# Side-chain choices for a minibinder against a CENP-V/GFA domain

A binding site that mixes oily and charged groups poses a chemical problem: a partner must cover the nonpolar surface while replacing the water it strips from polar atoms. The target here, a CENP-V/GFA domain-containing protein from Rhodobacterales, presents such a site, with cysteine, aliphatic and aromatic side chains close to serines, arginines and aspartates.

Target sequence: MVRGGCLCGGVTFELTGALRNSVACHCIQCRKTSGHYVSATQVGPEQLLLTRQDSLQWYQSSPVAARGFCNICGSSLFWRHDGDNGATSVMSGTLDAPTGIATEKHIFVADKGDYYTIADGLPQQGQ

The starting binder is a helical miniprotein of 82 residues: GSGGPPSRIERYLYREFRRQYRRLRRENARNGNLSDEEVMRDAFRAAANAGDLDAPMEDEERRERMFRRIQRALRTGSRELQ

Predicted complex (target, then binder):
């Protein structure tokens, strides 16, 4: 079981069961919501328990997707879309150590910001 | 790929893909040197980004299947995703 939350504690949660290694996403929406790029794991609805959600707010980022964030401290926490059976992507940086996961690859590298390079040797997908 | 009715995600993504493909094809005809396949892949990426669907397409095989289904629908004039 891994715990996590936003910076201010207005949102806290627990993740149970196996967590897959995280994926680094360089897409435009990930960059703008985080200020860089994100690393995220993904869990099913039975794996995520919100233990506090007082400041949890959802931004409808498109007609089919939404992003969860803390409306007090601004932490980006979650991402969901309509067609994924209730799965939630959880931003790796919101997890308390030890997480038991590592980043395994980069995706949407074709949309990466121009101000940085990726030099960790992990697999990269342009999309 | 599925033989069943298209999901809401698939319909949205196809609609957005067509919009992006039309735009990018026009740009490529003026200033570009991309193949039609490359334009379609760029359009798919743009559509996924507009839908905030990039993260759920982490699975390369799932993403490729979705792209090929959408590409096939465009090329054949099929209404399966409309």
């Amino acid at each position: 079981m891994v715990r996590g939350g936003c910076l201010c504690g207005g949102v806290t949660f627990e993740l149970t069961g196996a967590l897959r290694n995280s994926v680094a996403c360089h897409c435009i929406q990930c960059r703008k919501t985080s200020g860089h790029y994100v690393s995220a794991t993904q869990v099913g609805p039975e794996q995520l328990l919100l233990t506090r959600q007082d400041s949890l707010q959802w931004y409808q980022s498109s007609p089919v997707a939404a992003r969860g964030f803390c409306n007090i401290c601004g932490s980006s926490l979650f991402w969901r879309h309509d067609g994924d059976n209730g799965a939630t992507s959880v931003m790796s940086g919101t997890l308390d150590a030890p997480t038991g996961i590592a980043t395994e690859k980069h995706i949407f590298v074709a949309d990466k910001g121009d101000y940085y390079t990726i030099a960790d040797g992990l697999p990269q997908q342009g999309q | 790929g599925s033989g069943g009715p298209p999901s809401r995600i698939e319909r949205y993504l196809y609609r957005e893909f067509r919009r992006q493909y039309r735009r990018l094809r026009r740009e490529n005809a003026r200033n570009g040197n991309l193949s039609d396949e490359e334009v379609m892949r760029d359009a798919f990426r743009a559509a996924a980004n507009a839908g905030d669907l990039d993260a759920p397409m982490e699975d390369e095989e799932r993403r490729e299947r979705m792209f090929r289904r959408i590409q096939r629908a465009l090329r054949t004039g099929s209404r399966e995703l409309q």

Every structure and effect described here comes from computational prediction, and none is measured. Each step makes one mutation in the current lead, which is initially the starting binder, and only an improvement is carried forward.

## The centre of the site, around target W79

Step 1 is D52A, in the binder loop between helices 2 and 3. As a result of this mutation, predicted affinity decreases. Binder D52 forms a salt bridge with target R67, hydrogen bonds to target S61 and W79, and rests against Q29 and A65. The alanine variant cannot be placed reliably on the target, so its contacts are unknown, but a methyl group cannot do the polar work of a carboxylate. D52 stays.

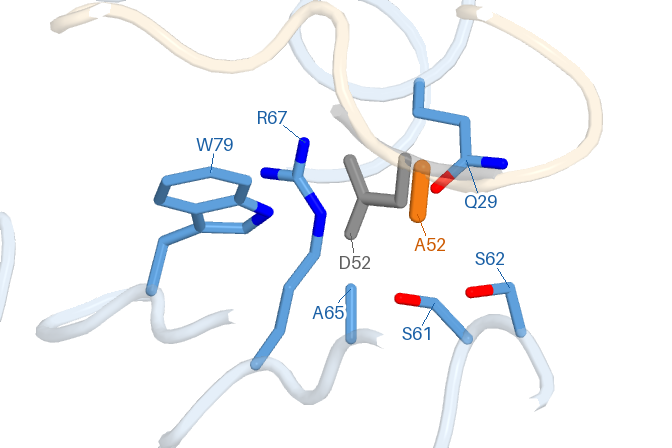
D52A beside target S61, R67 and W79, with the old side chain in gray, the new one in orange and target residues in blue. Here and below, any dashes link polar atoms that lie close in one sampled model; the text counts only contacts that most of the models share.

Step 2 is A55F, in binder helix 3, and in the prediction the change seems to help. Alanine touches only target W79. Phenylalanine keeps that contact and reaches target C25, C30, V38, A40 and S89, a largely nonpolar pocket. The likely explanation is that the ring fills space the methyl group leaves empty, shielding oily surface from water. A55F becomes part of the current lead.

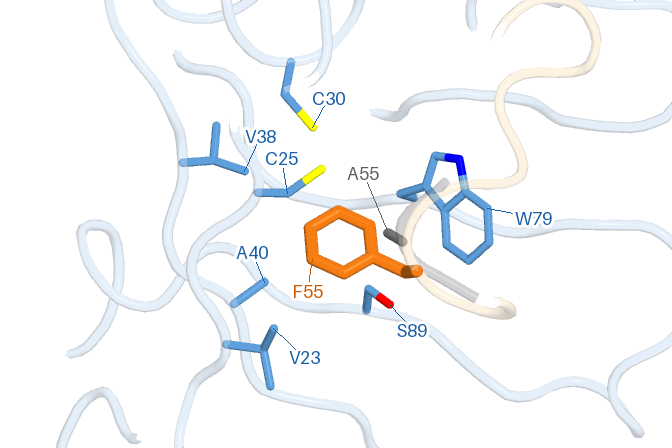
A55F among target C25, C30, V38, A40, W79 and S89.

## The junction of binder helices 2 and 3

Step 3 is G51L, at the end of helix 2. After this mutation, the binder is expected to match the current lead in affinity. Glycine hydrogen bonds to target S62 through its backbone, and leucine preserves that bond while also leaning against S62. Elsewhere, binder R63 loses its hydrogen bond to the backbone of target Q127. With no net benefit, glycine remains.

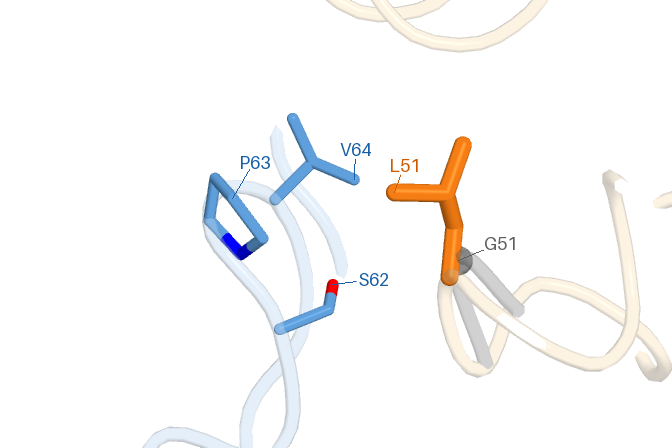
G51L next to target S62, P63 and V64.

Step 4 is D52N, back in the connecting loop. The binding prediction for this mutation is a large loss. Asparagine is nearly the same size as aspartate, but its neutral amide cannot form the salt bridge with target R67, and it presents different hydrogen-bonding groups to S61 and W79. No dependable bound structure emerges. Taken with D52A, this suggests that the position needs the carboxylate itself, and D52 is retained.

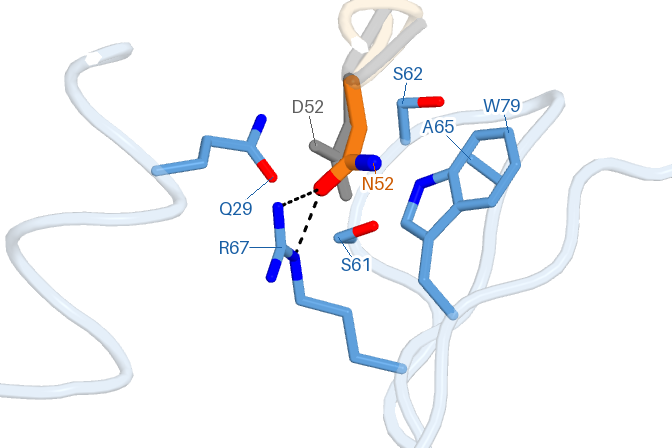
D52N with target Q29, S61, R67 and W79.

Step 5 is N49Y, in helix 2. Predicted engagement of the target wanes. Binder N49 hydrogen bonds to target D111 and, through its backbone, to Q29. Tyrosine keeps the backbone bond and lies against target I28 and Q29, but gives up D111. One helical turn away, binder R45 loses its salt bridge with D111 and its contacts with target F108 and A110. This wider disturbance may contribute, although no single lost contact can be blamed. The mutation is dropped.

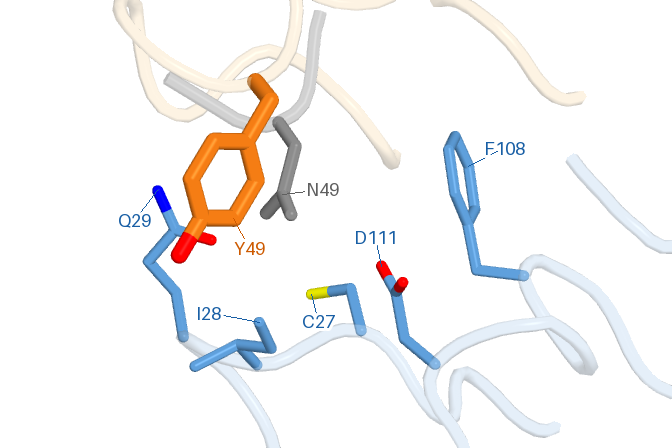
N49Y near target I28, Q29, F108 and D111.

Step 6 is P56Y, in helix 3. As a result, modelled affinity increases. Both residues touch target W79 and H81, so the contacts alone do not explain the gain. Elsewhere, binder R63 gains contact with target Q127, while binder I9 leaves target D82, binder E60 leaves target Q125, and the D52 side chain loses its hydrogen bond to W79. A larger side chain may cover the patch better, or the helix may benefit from losing proline's backbone constraint. The current lead now carries A55F and P56Y.

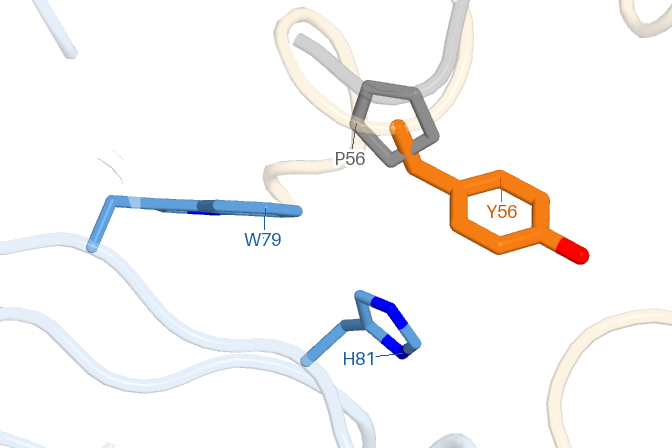
P56Y against target W79 and H81.

## Along binder helices 2 and 1

Step 7 tries G51L again, now alongside Y56. The change seems to do nothing for predicted binding. Leucine once more keeps the backbone bond to target S62 and adds contact with that residue. Binder I9 picks up target V64, but binder A48 parts from target F108 and binder D54 from target C25. In both backgrounds, position 51 appears to need only its backbone, and glycine stays.

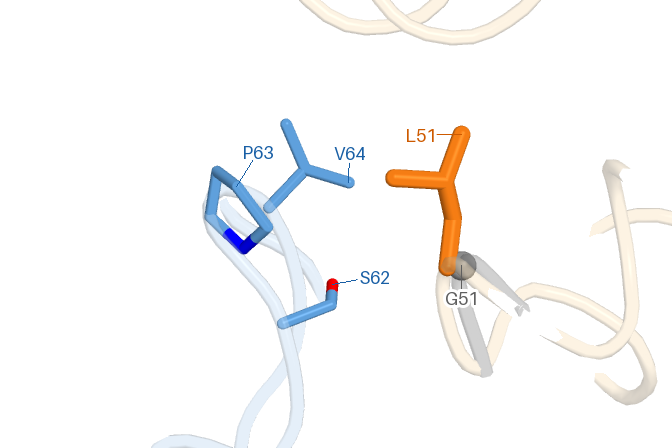
G51L alongside target S62, P63 and V64.

Step 8 is N49W, in helix 2. After it, the binder shows computed affinity on a par with the current lead. Tryptophan gives up the hydrogen bond to target D111, settles against I28 and Q29, and adds a hydrogen bond to Q29 beside the existing backbone one. Binder R45, A48 and D54 lose touch with target A110, F108 and C25, respectively. Since tryptophan is larger than tyrosine, bulk alone cannot account for step 5, though the lead has also changed since then. N49 is kept.

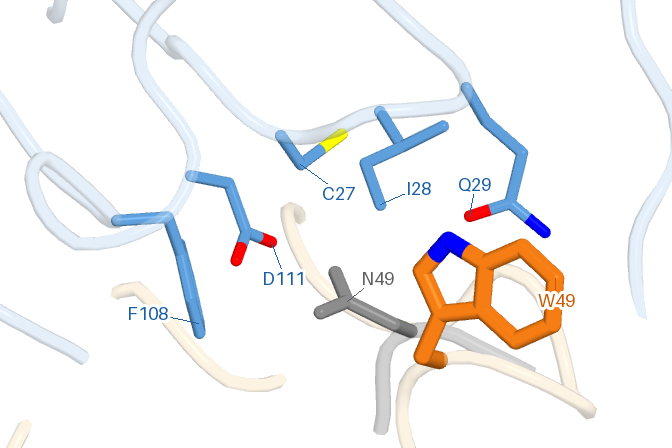
N49W with target I28, Q29 and D111.

Step 9 is R45F, also in helix 2. The binding prediction is no change. Arginine forms a salt bridge with target D111 and lies along F108, A110 and Q127, whereas phenylalanine retains only F108 and Q127. Binder A48, D54 and R63 also shed contacts, and D54 now sits near the like charge of target D111. The salt bridge therefore looks replaceable, a reminder that a contact can be present without being essential. The lead keeps R45.

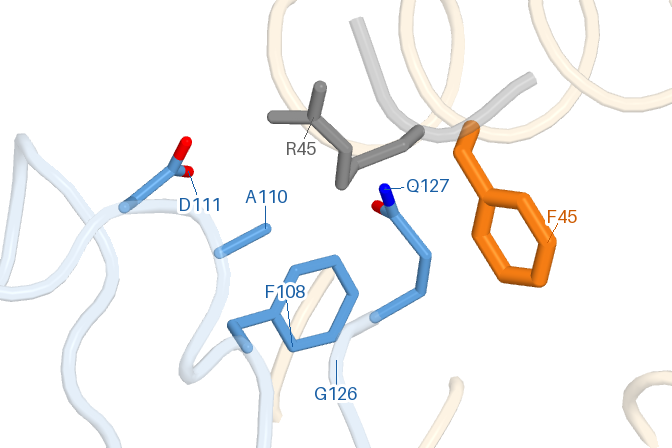
R45F beside target F108, A110, D111 and Q127.

Step 10 is Y12Q, in helix 1. Modelled engagement of the target persists unchanged. Glutamine meets target P63 and V64 just as tyrosine does. Its methylene groups may supply enough surface for this small patch without an aromatic ring. The mutation is not carried forward.

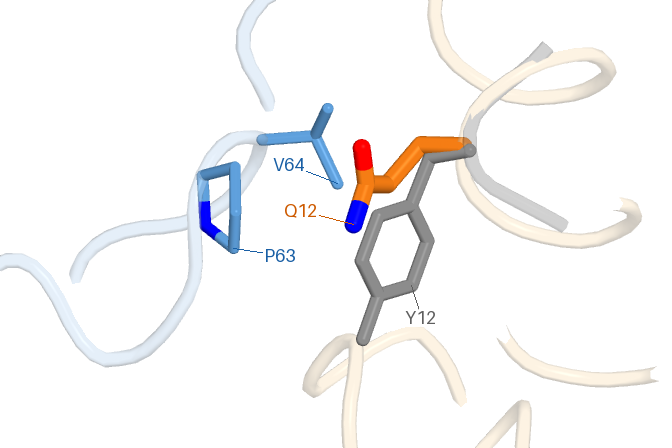
Y12Q facing target P63 and V64.

## Target V64 and the region around C27

Step 11 is L53K, at the start of binder helix 3. As a result, predicted affinity falls sharply. Leucine sits against target V64, pairing two aliphatic side chains. The lysine variant yields no trustworthy bound arrangement, so its contacts cannot be read. A plausible cause is the cost of taking a charged amine out of water and placing it beside a nonpolar group. L53 stays.

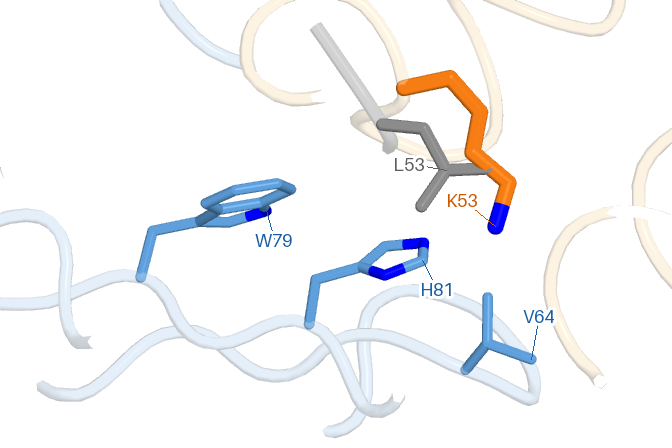
L53K near target V64, W79 and H81.

Step 12 is L53F, at the same position, and the change seems to hurt predicted binding. Phenylalanine still touches target V64 and finds no new partner. Because it is also nonpolar, its loss suggests that shape matters as well as polarity: a flat, rigid ring may fit here less well than branched leucine. The current lead is unchanged.

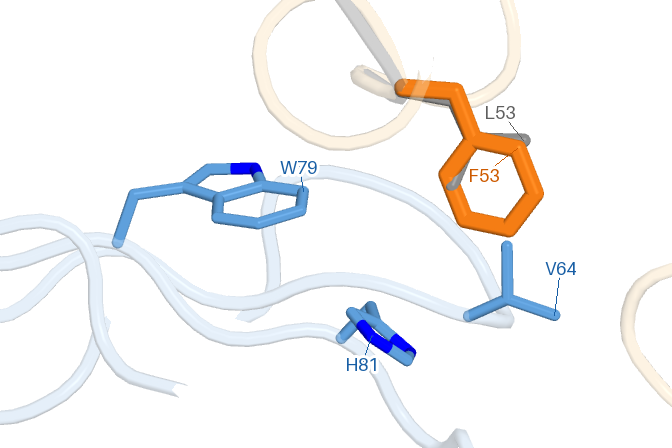
L53F with target V64, W79 and H81.

Step 13 is D54Y, next along helix 3. After this mutation, the binder is expected to have about the same affinity as the current lead. Tyrosine touches target C25, C27 and F108, as aspartate does. Meanwhile, binder R45 and A48 lose contact with target A110 and F108, respectively, and binder N49 loses its hydrogen bond to target D111. The ring brings no new partners and is not adopted.

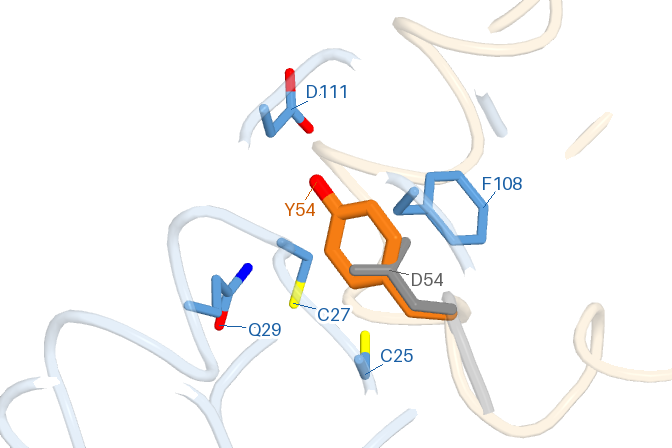
D54Y among target C25, C27, F108 and D111.

Step 14 is N49S, in helix 2. The computed verdict on binding is no change. Serine retains the backbone hydrogen bond to target Q29 but lacks the bond to D111, and binder A48 slips away from target F108. Both serine and tryptophan manage without the D111 bond, which suggests that it contributes little. The lead continues with asparagine.

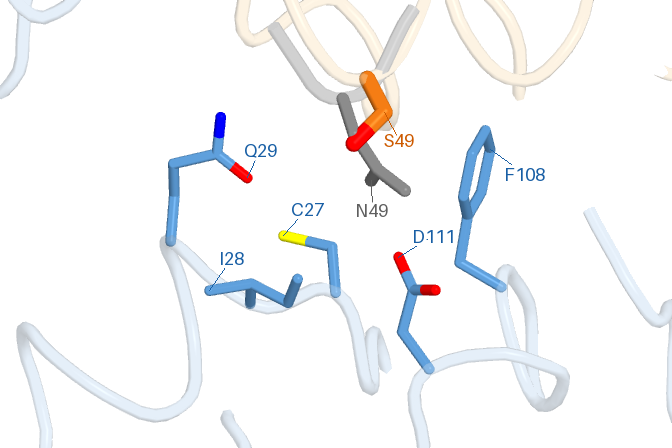
N49S beside target I28, Q29 and D111.

Step 15 is D54A, in helix 3. Predicted engagement of the target intensifies. Alanine keeps contact with target C27 and F108 and lets go of C25, so the gain comes with no added partner. Aspartate may be costly here because it holds an unpaired charge against nonpolar groups, not far from target D111. Tyrosine also removes that charge, but its bulk may cancel the benefit by disturbing helix 2. D54A joins A55F and P56Y in the current lead.

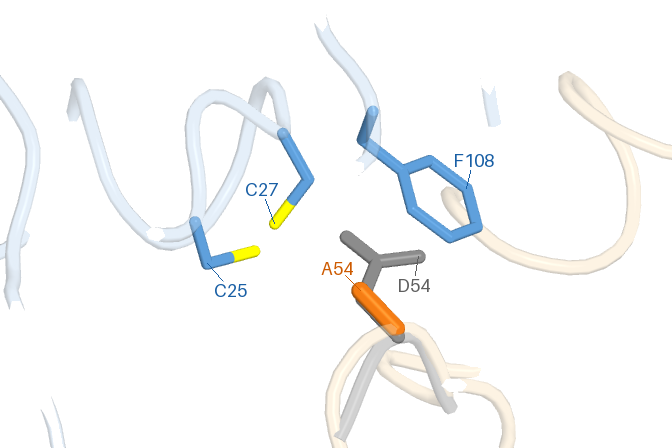
D54A next to target C25, C27 and F108.

## The target's central strands and neighbouring loops

Step 16 is F55W, in binder helix 3. With this mutation, predicted affinity holds. Tryptophan shares phenylalanine's contacts with target C25, C30, V38, A40, W79 and S89. It trades M91 for V23 and adds a backbone hydrogen bond to target Q42. The pocket appears to accept either aromatic, with no further reward for the larger ring, so F55 remains.

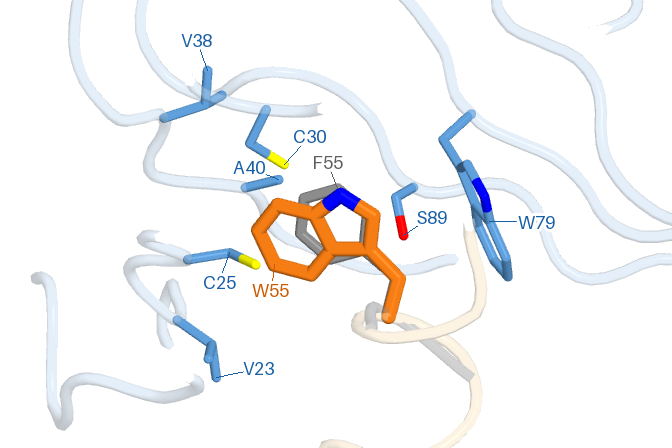
F55W among target V23, C25, C30, V38, A40 and W79.

Step 17 is I9F, in helix 1, and the change seems to weaken modelled binding. In the current lead, isoleucine rests against target H81 and G83. Phenylalanine leaves both and meets V64 instead. Binder Y12 and L53 already touch that valine, so the ring may be exchanging useful contact for redundant contact. I9 stays.

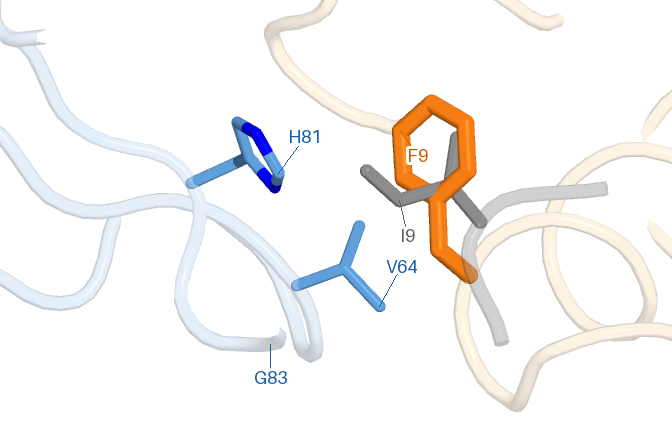
I9F with target V64, H81 and G83.

Step 18 is Y56I, in helix 3. After it, the binder is predicted to be level with the current lead in affinity. Isoleucine touches target W79 and H81, as tyrosine does. The gain in step 6 therefore probably needs neither the ring nor the hydroxyl, and could reflect either hydrophobic cover or the removal of proline. Y56 is retained.

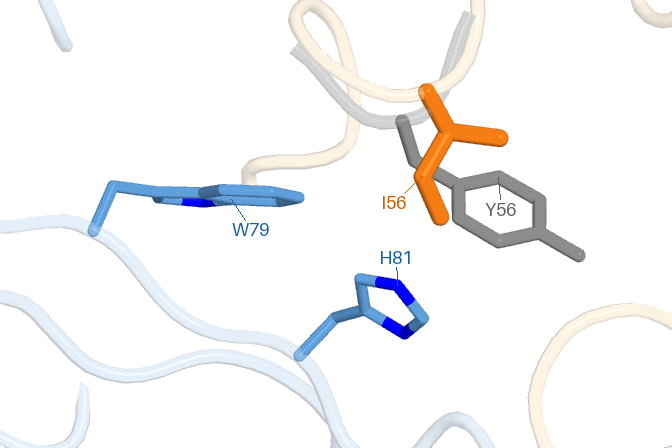
Y56I against target W79 and H81.

Step 19 is Y12F, in helix 1. The binding prediction is no change. Removing the hydroxyl leaves the contacts with target P63 and V64 intact. Together with Y12Q, this marks the position as tolerant, and the lead keeps tyrosine.

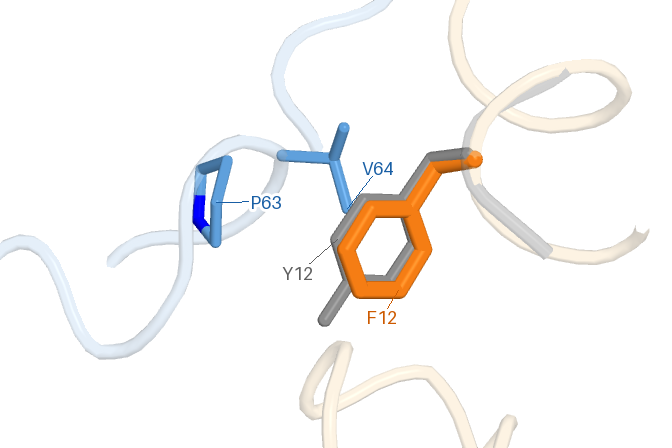
Y12F beside target P63 and V64.

## The interface as a whole

The best design of the series carries D54A, A55F and P56Y. It is predicted to bind far better than the starting binder, and its interface is modelled with confidence.

Final sequence: GSGGPPSRIERYLYREFRRQYRRLRRENARNGNLSDEEVMRDAFRAAANAGDLAFYMEDEERRERMFRRIQRALRTGSRELQ

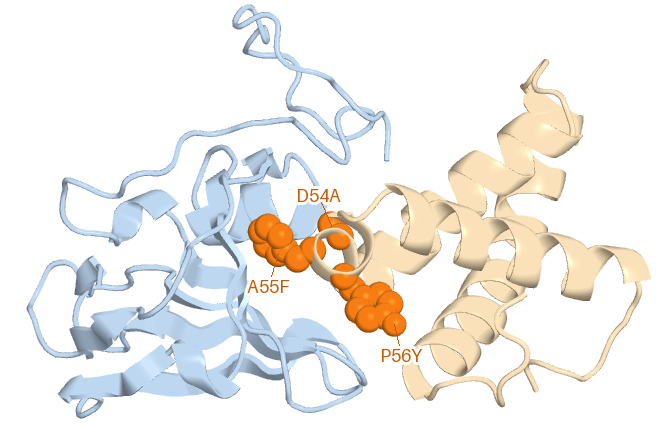
The whole final complex, with the target in pale blue, the binder in pale orange and the side chains changed by D54A, A55F and P56Y as orange spheres.

The predictions favor an interface built on binder positions 52 to 56. They call for aspartate at 52, facing target R67 and S61, and leucine at 53, against target V64. Position 54 does best with small, uncharged alanine beside target C27 and F108. Position 55 needs a large aromatic, phenylalanine or tryptophan, in the pocket lined by target C25, C30, V38, A40 and W79. At 56, tyrosine and isoleucine serve about equally over target W79 and H81.

Outside this stretch, the predictions favor keeping isoleucine at binder position 9, while positions 12, 45 and 51 accept the alternatives tried without gain, and 49 accepts serine or tryptophan. The changes to avoid most are neutral asparagine at 52 and charged lysine at 53. The predictions also disfavor alanine at 52 or 55, phenylalanine at 9 or 53, tyrosine at 49, aspartate at 54 and proline at 56.